The nanobody covers a patch of β-strands and adjoining loops on an enterobacterial protein of the ShlB/FhaC/HecB hemolysin secretion/activation family. Aromatic and other nonpolar side chains lie there among glycines and polar residues. All structures and binding outcomes here are computed from models, not measured.

Target: MPRSKFRRFSASASWFYPMTSTVYWLTAAWGQTTPDRLYASEQLSVGGQYSVRGLKEQYLSGNRGGYWRNELTWQWMTVPGVGAFSATGALDTGHVMRQKGITDGGTLTGASVGLELTGRRLSQALTLGMPLSYPDRLSPDKHVVYWQATVSL

Starting nanobody: QVQLVESGGGSVQAGGSLRLSCAASGKTDSIKQYGWFRQAPGKEREGVAALLPEFGLTYYADSVKGRFTVSLDNAKNTVYLQMNSLKPEDTALYYCAAVNYPSVRVFDADNYFYWGQGTQVTVSA

Structure prediction before any mutation:
């Protein structure tokens, strides 16, 4: 099969909702579908820091599915010239459609809490997560730690 | 490092229009929120408009709602403030500002990391 004949469609949406003067809700969704069978490098993956937090790994892969991420952030302190200190709770869910011969699919749901410093030159985030729901065939770790640091020169 | 340079200020009669530009350079992909502020002589600096580009959200001070529009040209990394139906009360030094996190208090100047030097807008009766 010529590779130029494979097609996929994706969409994303996000919403930022201020709840109080220091708390906001951020929600985002992403999805993919295709009439074609994709090579593994082009399949979507669900699980992990960038899709469903609380899951250590990308446990599900397939041609069709998506994820929905929800964050509630409390910016409890802003220091002029330094940055913002915040705490974030997250609740994420994602789904991969079953497709015979390709993937059994399933749904992952996970949660996390974290602390963040977002500054001009330095940003750090430390997040502790846990899986809430997953297919019976999987045995994910009961806890995961994500740590991210960014330095801007 | 992000640098912001405003332009487009000048003098105009009441009822006229001006478009301010704010060209951003440096690590512009890190910017999550832009703001326009102004300071009239003898007054405190105040927020005018704000933009969260990722969400397409815009905010306006009550004094400018319906008259001003903020927008972003991603290809040029340039934020615009279209000011219509200008009044003498709009006379001020206008500043562009940016920060690399979203904030609920969009007009709190202390939340912004980067500031331009300002461009003067003068509206005569």
């Amino acid at each position: 099969m010529p590779r130029s004949k494979f097609r996929r469609f994706s969409a994303s949406a996000s919403w930022f909702y201020p709840m109080t003067s220091t708390v906001y809700w951020l929600t985002a969704a992403w999805g993919q579908t295709t009439p074609d069978r994709l090579y593994a490098s082009e399949q979507l993956s669900v699980g992990g820091q960038y899709s469903v937090r609380g899951l250590k790994e990308q446990y599900l892969s397939g041609n069709r599915g998506g994820y929905w991420r929800n964050e509630l952030t409390w910016q409890w302190m802003t220091v002029p010239g330094v940055g913002a200190f915040s705490a974030t709770g997250a609740l994420d869910t994602g789904h991969v459609m079953r497709q015979k011969g390709i993937t059994d699919g399933g749904t992952l749901t996970g949660a996390s809490v974290g602390l963040e410093l977002t500054g001009r030159r330095l940003s750090q985030a430390l997040t502790l997560g846990m899986p809430l729901s997953y297919p019976d065939r999987l045995s994910p770790d009961k806890h995961v730690v994500y740590w991210q640091a960014t330095v801007s020169l | 490092q992000v640098q912001l340079v405003e332009s487009g200020g000048g003098s105009v009669q009441a009822g006229g229009s001006l478009r301010l530009s704010c060209a951003a350079s440096g690590k512009t992909d890190s910017i999550k929120q832009y703001g326009w502020f102004r300071q009239a002589p003898g007054k405190e600096r105040e927020g005018v408009a704000a933009l969260l580009p990722e969400f397409g959200l815009t905010y306006y001070a009550d004094s400018v709602k319906g008259r001003f529009t903020v927008s972003l040209d991603n290809a040029k990394n340039t934020v615009y403030l279209q000011m219509n139906s200008l009044k003498p009360e709009d006379t001020a030094l206008y500043y562009c500002a940016a920060v690399n996190y979203p904030s609920v208090r969009v007009f709190d100047a202390d939340n912004y990391f980067y500031w331009g030097q300002g461009t003067q807008v003068t509206v005569s009766a």

Numbering runs sequentially along each chain rather than by an antibody scheme. Each round mutates the parent, the best binder so far.

## Round 1: L52F, E54D, F113L

In CDR2, L52 rests on target F16 and E54 grazes target S14. In CDR3, F113 lies against target G83, G119 and R120. Does the variant bind better or worse?

Prediction: Much worse.

No reliable pose emerges, so the cause cannot be traced to one mutation.

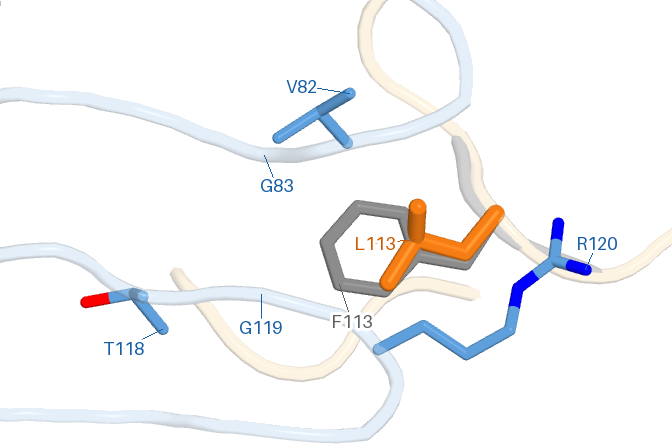
F113L, overlaid on the parent's pose near target G83, G119 and R120, with the old side chain gray, the new orange and target residues blue. In every panel, a dashed line is a polar contact in that particular model; only those that persist from model to model count as bonds in the text.

## Round 2: E54G, V104Y, F113N

E54 and F113 change again, along with CDR3's V104, which touches target P18 and S21. Is binding improved, impaired or maintained?

Prediction: Likely impaired, severely.

The model cannot place this binder with confidence. Tyrosine may be too bulky, or asparagine a poor substitute for a nonpolar ring.

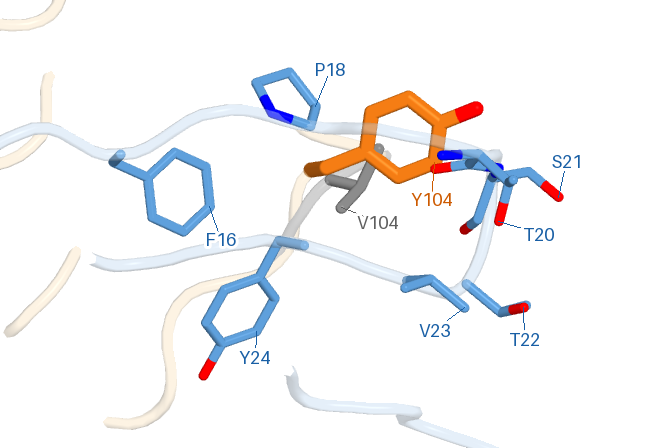
V104Y, overlaid on the parent's pose near target P18, S21 and Y24.

## Round 3: F55V, Y101T

CDR2's F55 covers target S14, W15, F16 and L26, while CDR3's Y101 meets target A84 and T118. Is shrinking both an improvement?

Prediction: No, a large regression.

The pose becomes uncertain. Short, branched side chains probably cannot cover what the rings did.

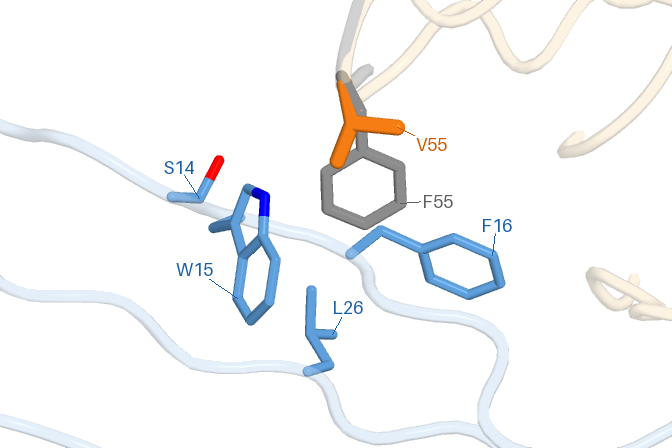
F55V beside target S14, W15, F16 and L26.

## Round 4: S30E, S103H

CDR1's S30 has no lasting contact, and CDR3's S103 only brushes target F16 and Q75. Would these mutations be worth keeping?

Prediction: Yes, binding improves, and this becomes the parent.

E30 hydrogen-bonds to target S152, while H103 lies against target Q75 and bonds to T78. Binder Q1, K27 and V104 also gain hydrogen bonds. The longer polar side chains seem to reach partners that serine could not.

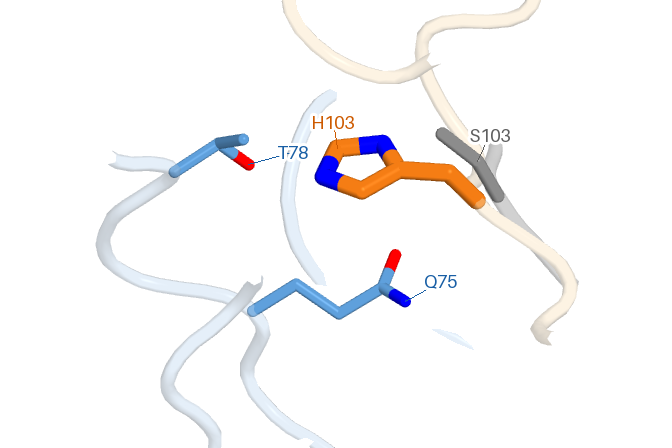
S103H beside target Q75 and T78.

## Round 5: R105D, F113L

CDR3's R105 touches target S21 and hydrogen-bonds to its backbone. F113 still lies over target G83, G119 and R120. Is this a stronger or weaker candidate?

Prediction: Far weaker, it seems.

Without a trustworthy pose, the charge reversal and the lost ring cannot be told apart.

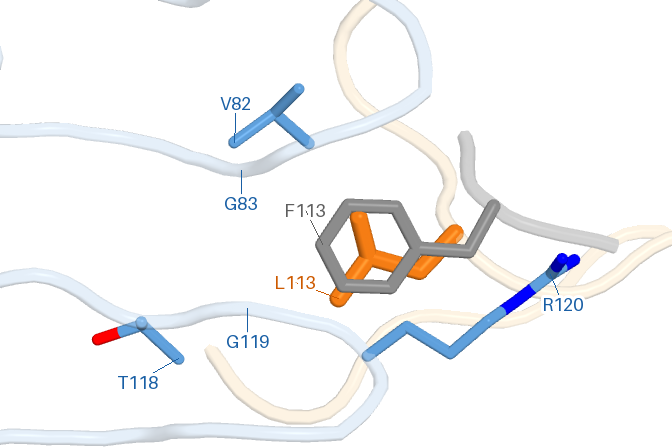
F113L beside target G83, G119 and R120.

## Round 6: K27Y, L52A, F113L

CDR1's K27 hydrogen-bonds to the backbone of target L153, L52 leans on target F16, and F113 sits as before. Will binding rise or drop?

Prediction: It drops sharply.

No convincing complex forms. Alanine may leave a gap against target F16, though any of these mutations could contribute.

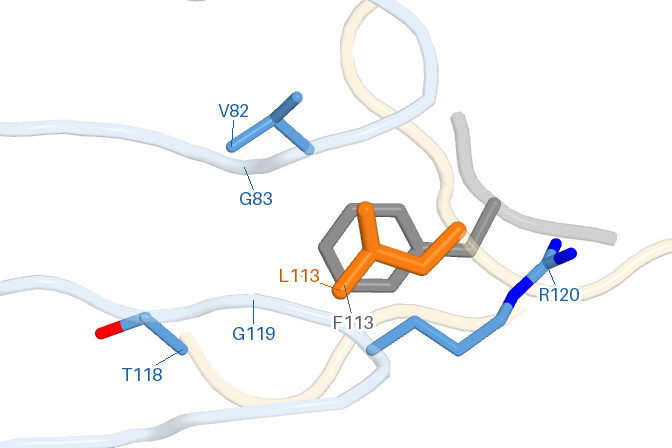
F113L near target V82, G83, G119 and R120.

## Round 7: P102L, V104A, R105D

In CDR3, P102 touches target F16, V104 spans target P18, S21, T22 and Y24, and R105 bonds to target S21. Does this trio improve, impair or maintain binding?

Prediction: It likely improves binding, and is carried forward.

L102 adds contact with target Y24, A104 settles against target T22, V23 and Y24, and both keep their backbone bonds to target Q75. D105 still touches target S21. Leucine may fill space by the aromatic rings while alanine lets the loop sit closer. R105D, also in round 5, is evidently tolerable here.

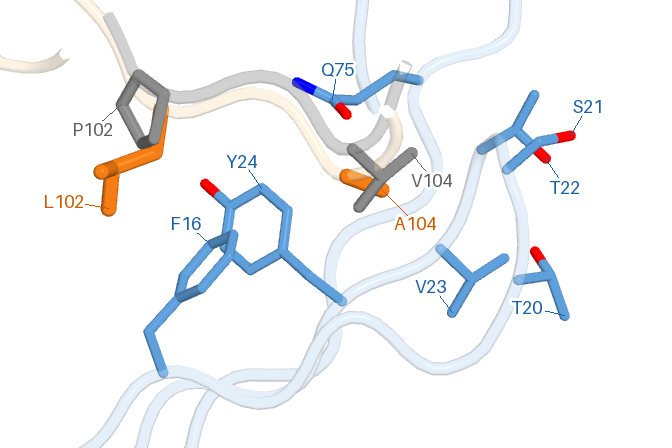
V104A and P102L among target F16, T22, V23, Y24 and Q75.

## Round 8: L57N, H103T, F113D

CDR2's L57 rests on target W15 and F16, H103 now only skims target Q75, T78 and nearby rings, and F113 covers target V82, G83, G119 and R120. Is this an improvement?

Prediction: No, a regression.

N57 and D113 hydrogen-bond to the backbone of target F16 and G81, respectively, and T103 makes little contact. The new bonds apparently fail to repay the lost nonpolar packing.

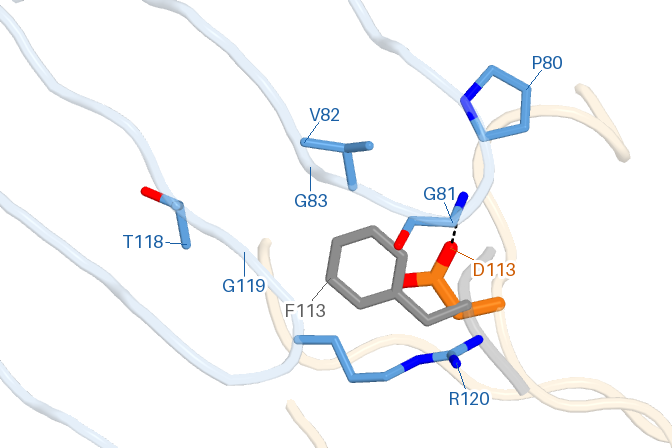
F113D beside target G81, V82, G83 and R120.

## Round 9: L57N, A104I, D105R

L57 sits on target W15 and F16, A104 against target T22, V23 and Y24, and D105 by target S21. Are these worth adopting?

Prediction: No, binding declines.

N57 bonds to target F16 but leaves W15, and R105 makes only glancing contact. I104 additionally reaches target P18 and S21, yet binder K27 and Y59 lose contacts, perhaps because the extra bulk shifts the nanobody.

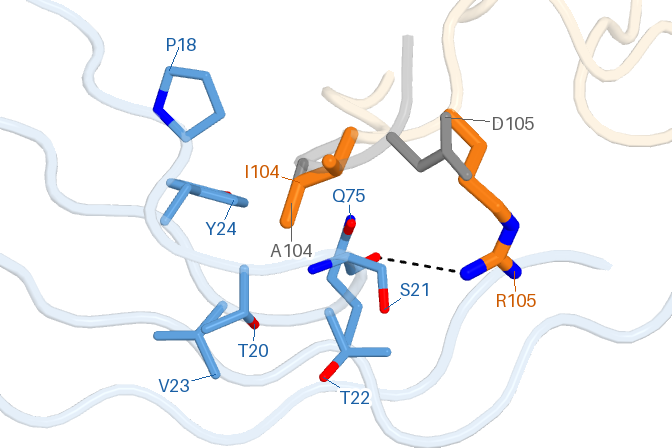
A104I and D105R near target P18, S21, T22 and Y24.

## Round 10: Y59W, A104N

CDR2's Y59 touches target P18, and A104 still meets target T22, V23 and Y24. Stronger candidate or weaker?

Prediction: Much weaker, it seems.

N104 hydrogen-bonds to the backbone of target T20 and V23, but W59 leaves target P18, and binder K27 loses target L153. Either larger side chain could be disturbing the fit.

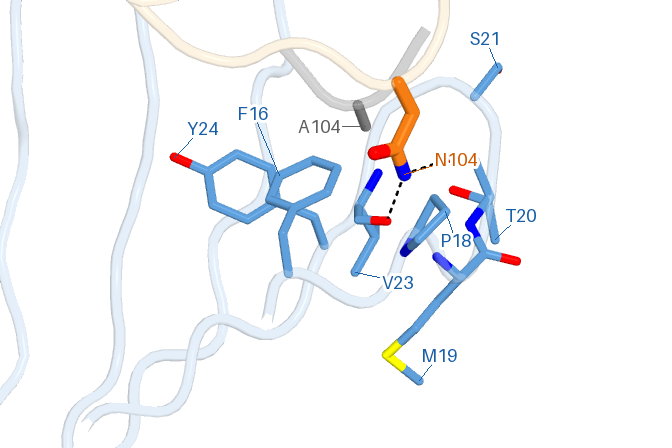
A104N beside target P18, T20, V23 and Y24.

## Round 11: L57M, N111V

L57 contacts target W15 and F16, and CDR3's N111 hydrogen-bonds to target T78. Does the variant bind better or worse?

Prediction: Better, making it the new parent.

M57 keeps the same partners. V111 hardly touches target T78, which bonds to binder H103 instead. Flexible methionine may fit the rings better, but the contacts do not clearly explain the gain.

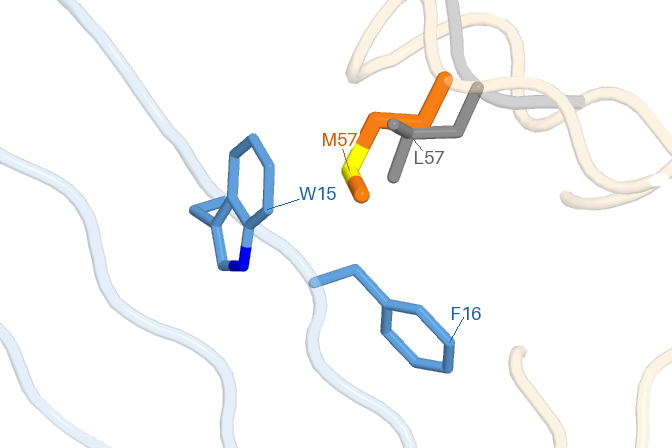
L57M against target W15 and F16.

## Round 12: Y101V, Y114I

In CDR3, Y101 covers target G83, A84 and T118, and Y114 lies against target R120. Is binding improved, impaired or maintained?

Prediction: Likely impaired.

V101 retains only target T118, I114 has no stable contact, and binder F113 loses its backbone bond to target R120. Flat rings probably suit small residues and arginine better than branched side chains do.

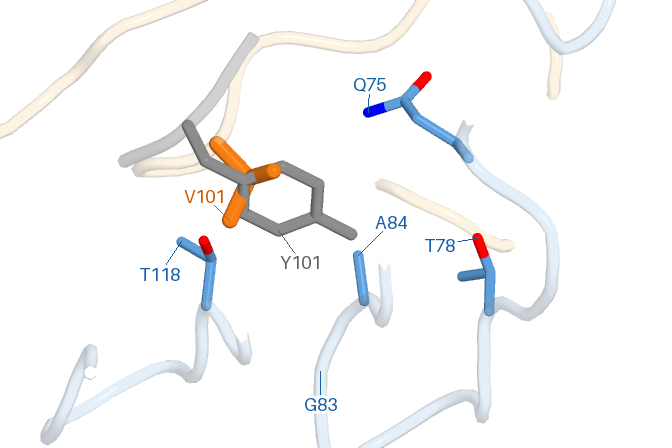
Y101V near target G83, A84 and T118.

## Round 13: Y101W, A104M

Y101, over target G83, A84 and T118, now grows, as does A104, beside target T22, V23 and Y24. Does that improve binding?

Prediction: No, it is a major regression.

The model finds no dependable pose. Crowding at either site is plausible.

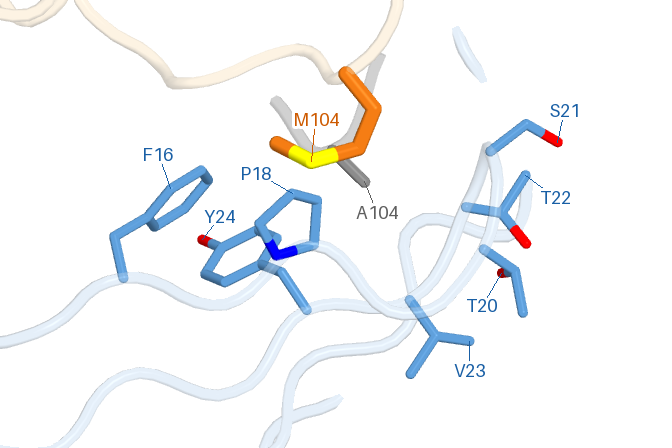
A104M near target T22, V23 and Y24.

## Round 14: Y59L, F113L

Y59 touches target P18 and now bonds to the backbone of target F16. F113 spans target G81, V82, G83, G119 and R120. Is this pair worth keeping?

Prediction: Not especially; binding barely changes, and the parent stays.

L59 only grazes target P18, while L113 keeps target G81, V82 and R120. F113L alone therefore may not explain rounds 1, 5 and 6, although this parent could be more forgiving.

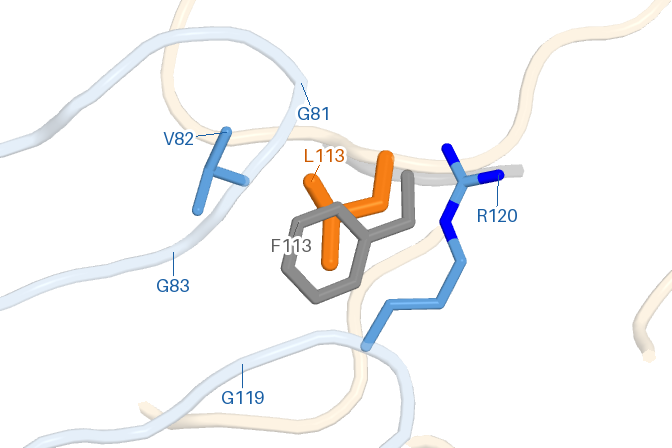
F113L beside target G81, V82 and R120.

## Round 15: E30S, A104V

Both positions revert to their starting residues. E30 hydrogen-bonds to target S152, and A104 meets target T22, V23 and Y24. Is the candidate stronger or weaker?

Prediction: Far weaker, it seems.

S30 loses the bond. V104 adds target P18 and S21, but binder D105 leaves target S21 and binder N100 loses its bond to target R120. Both the missing anchor and the added bulk may matter.

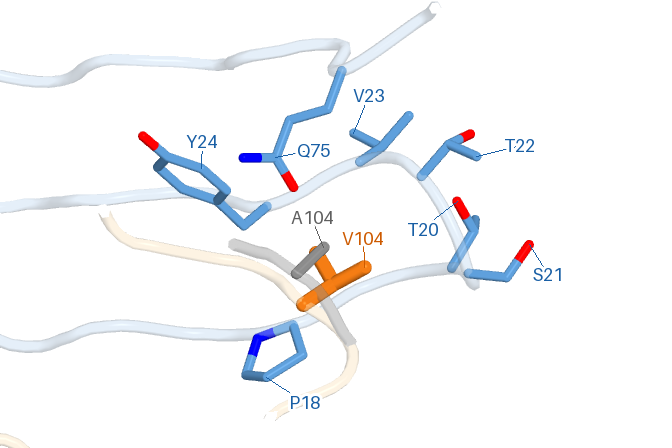
A104V among target P18, S21, T22 and Y24.

## Round 16: L102W, D110H

In CDR3, L102 rests on target F16 and Y24, and D110 on target P80. Will the variant bind better or worse?

Prediction: Much worse.

W102 also reaches target L26, and H110 stays on target P80, but binder N100 and H103 lose bonds to target R120 and T78. Tryptophan may wedge the loop out of position.

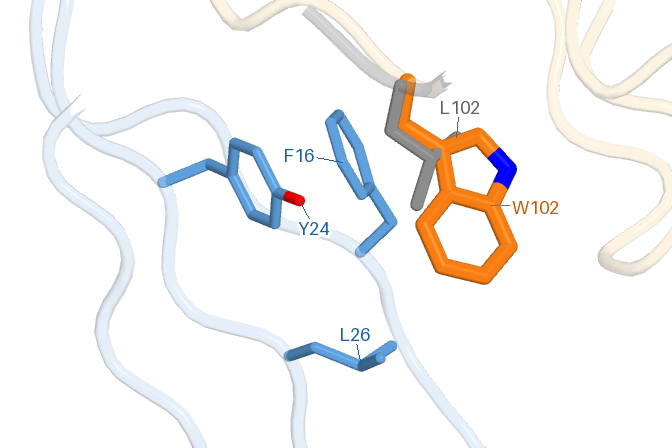
L102W beside target F16, Y24 and L26.

## What the target favors

The best design comes from round 11 and carries S30E, L57M, P102L, S103H, V104A, R105D and N111V. It is predicted to bind far better than the start, with a confidently modelled interface.

Final nanobody: QVQLVESGGGSVQAGGSLRLSCAASGKTDEIKQYGWFRQAPGKEREGVAALLPEFGMTYYADSVKGRFTVSLDNAKNTVYLQMNSLKPEDTALYYCAAVNYLHADVFDADVYFYWGQGTQVTVSA

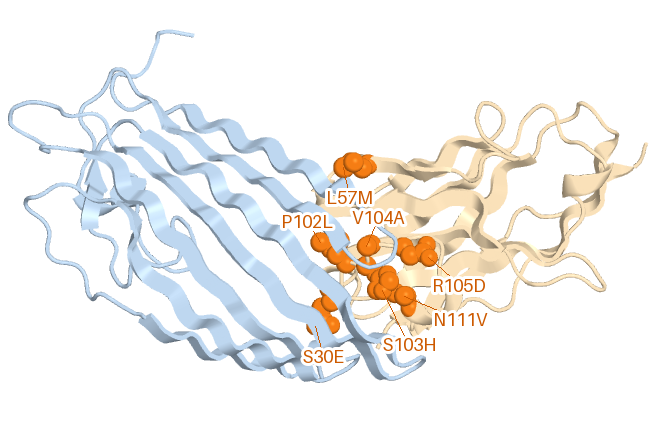
The final complex, with the target pale blue, the binder pale orange and side chains changed from the start as orange spheres.

Because mutations always came in groups, individual preferences remain inferences. The predictions favor nonpolar cover for target W15, F16 and Y24, shared among binder L52, F55, M57 and L102. Across the patch, they favor tyrosine at binder 101 over target G83, A84 and T118, and at binder 114 against target R120. Binder 113 appears to need a hydrophobic side chain, with leucine tolerated in the later design.

Polar residues suit particular partners: binder E30 with target S152, H103 with target T78, and K27 and N100 with target backbone. Alanine is favored at binder 104, where every later enlargement accompanied weaker predicted binding.

The predictions discourage tryptophan at binder 59, 101 or 102, shrinking the rings at 55 and 101, and trading nonpolar packing at 57 or 113 for hydrogen bonds.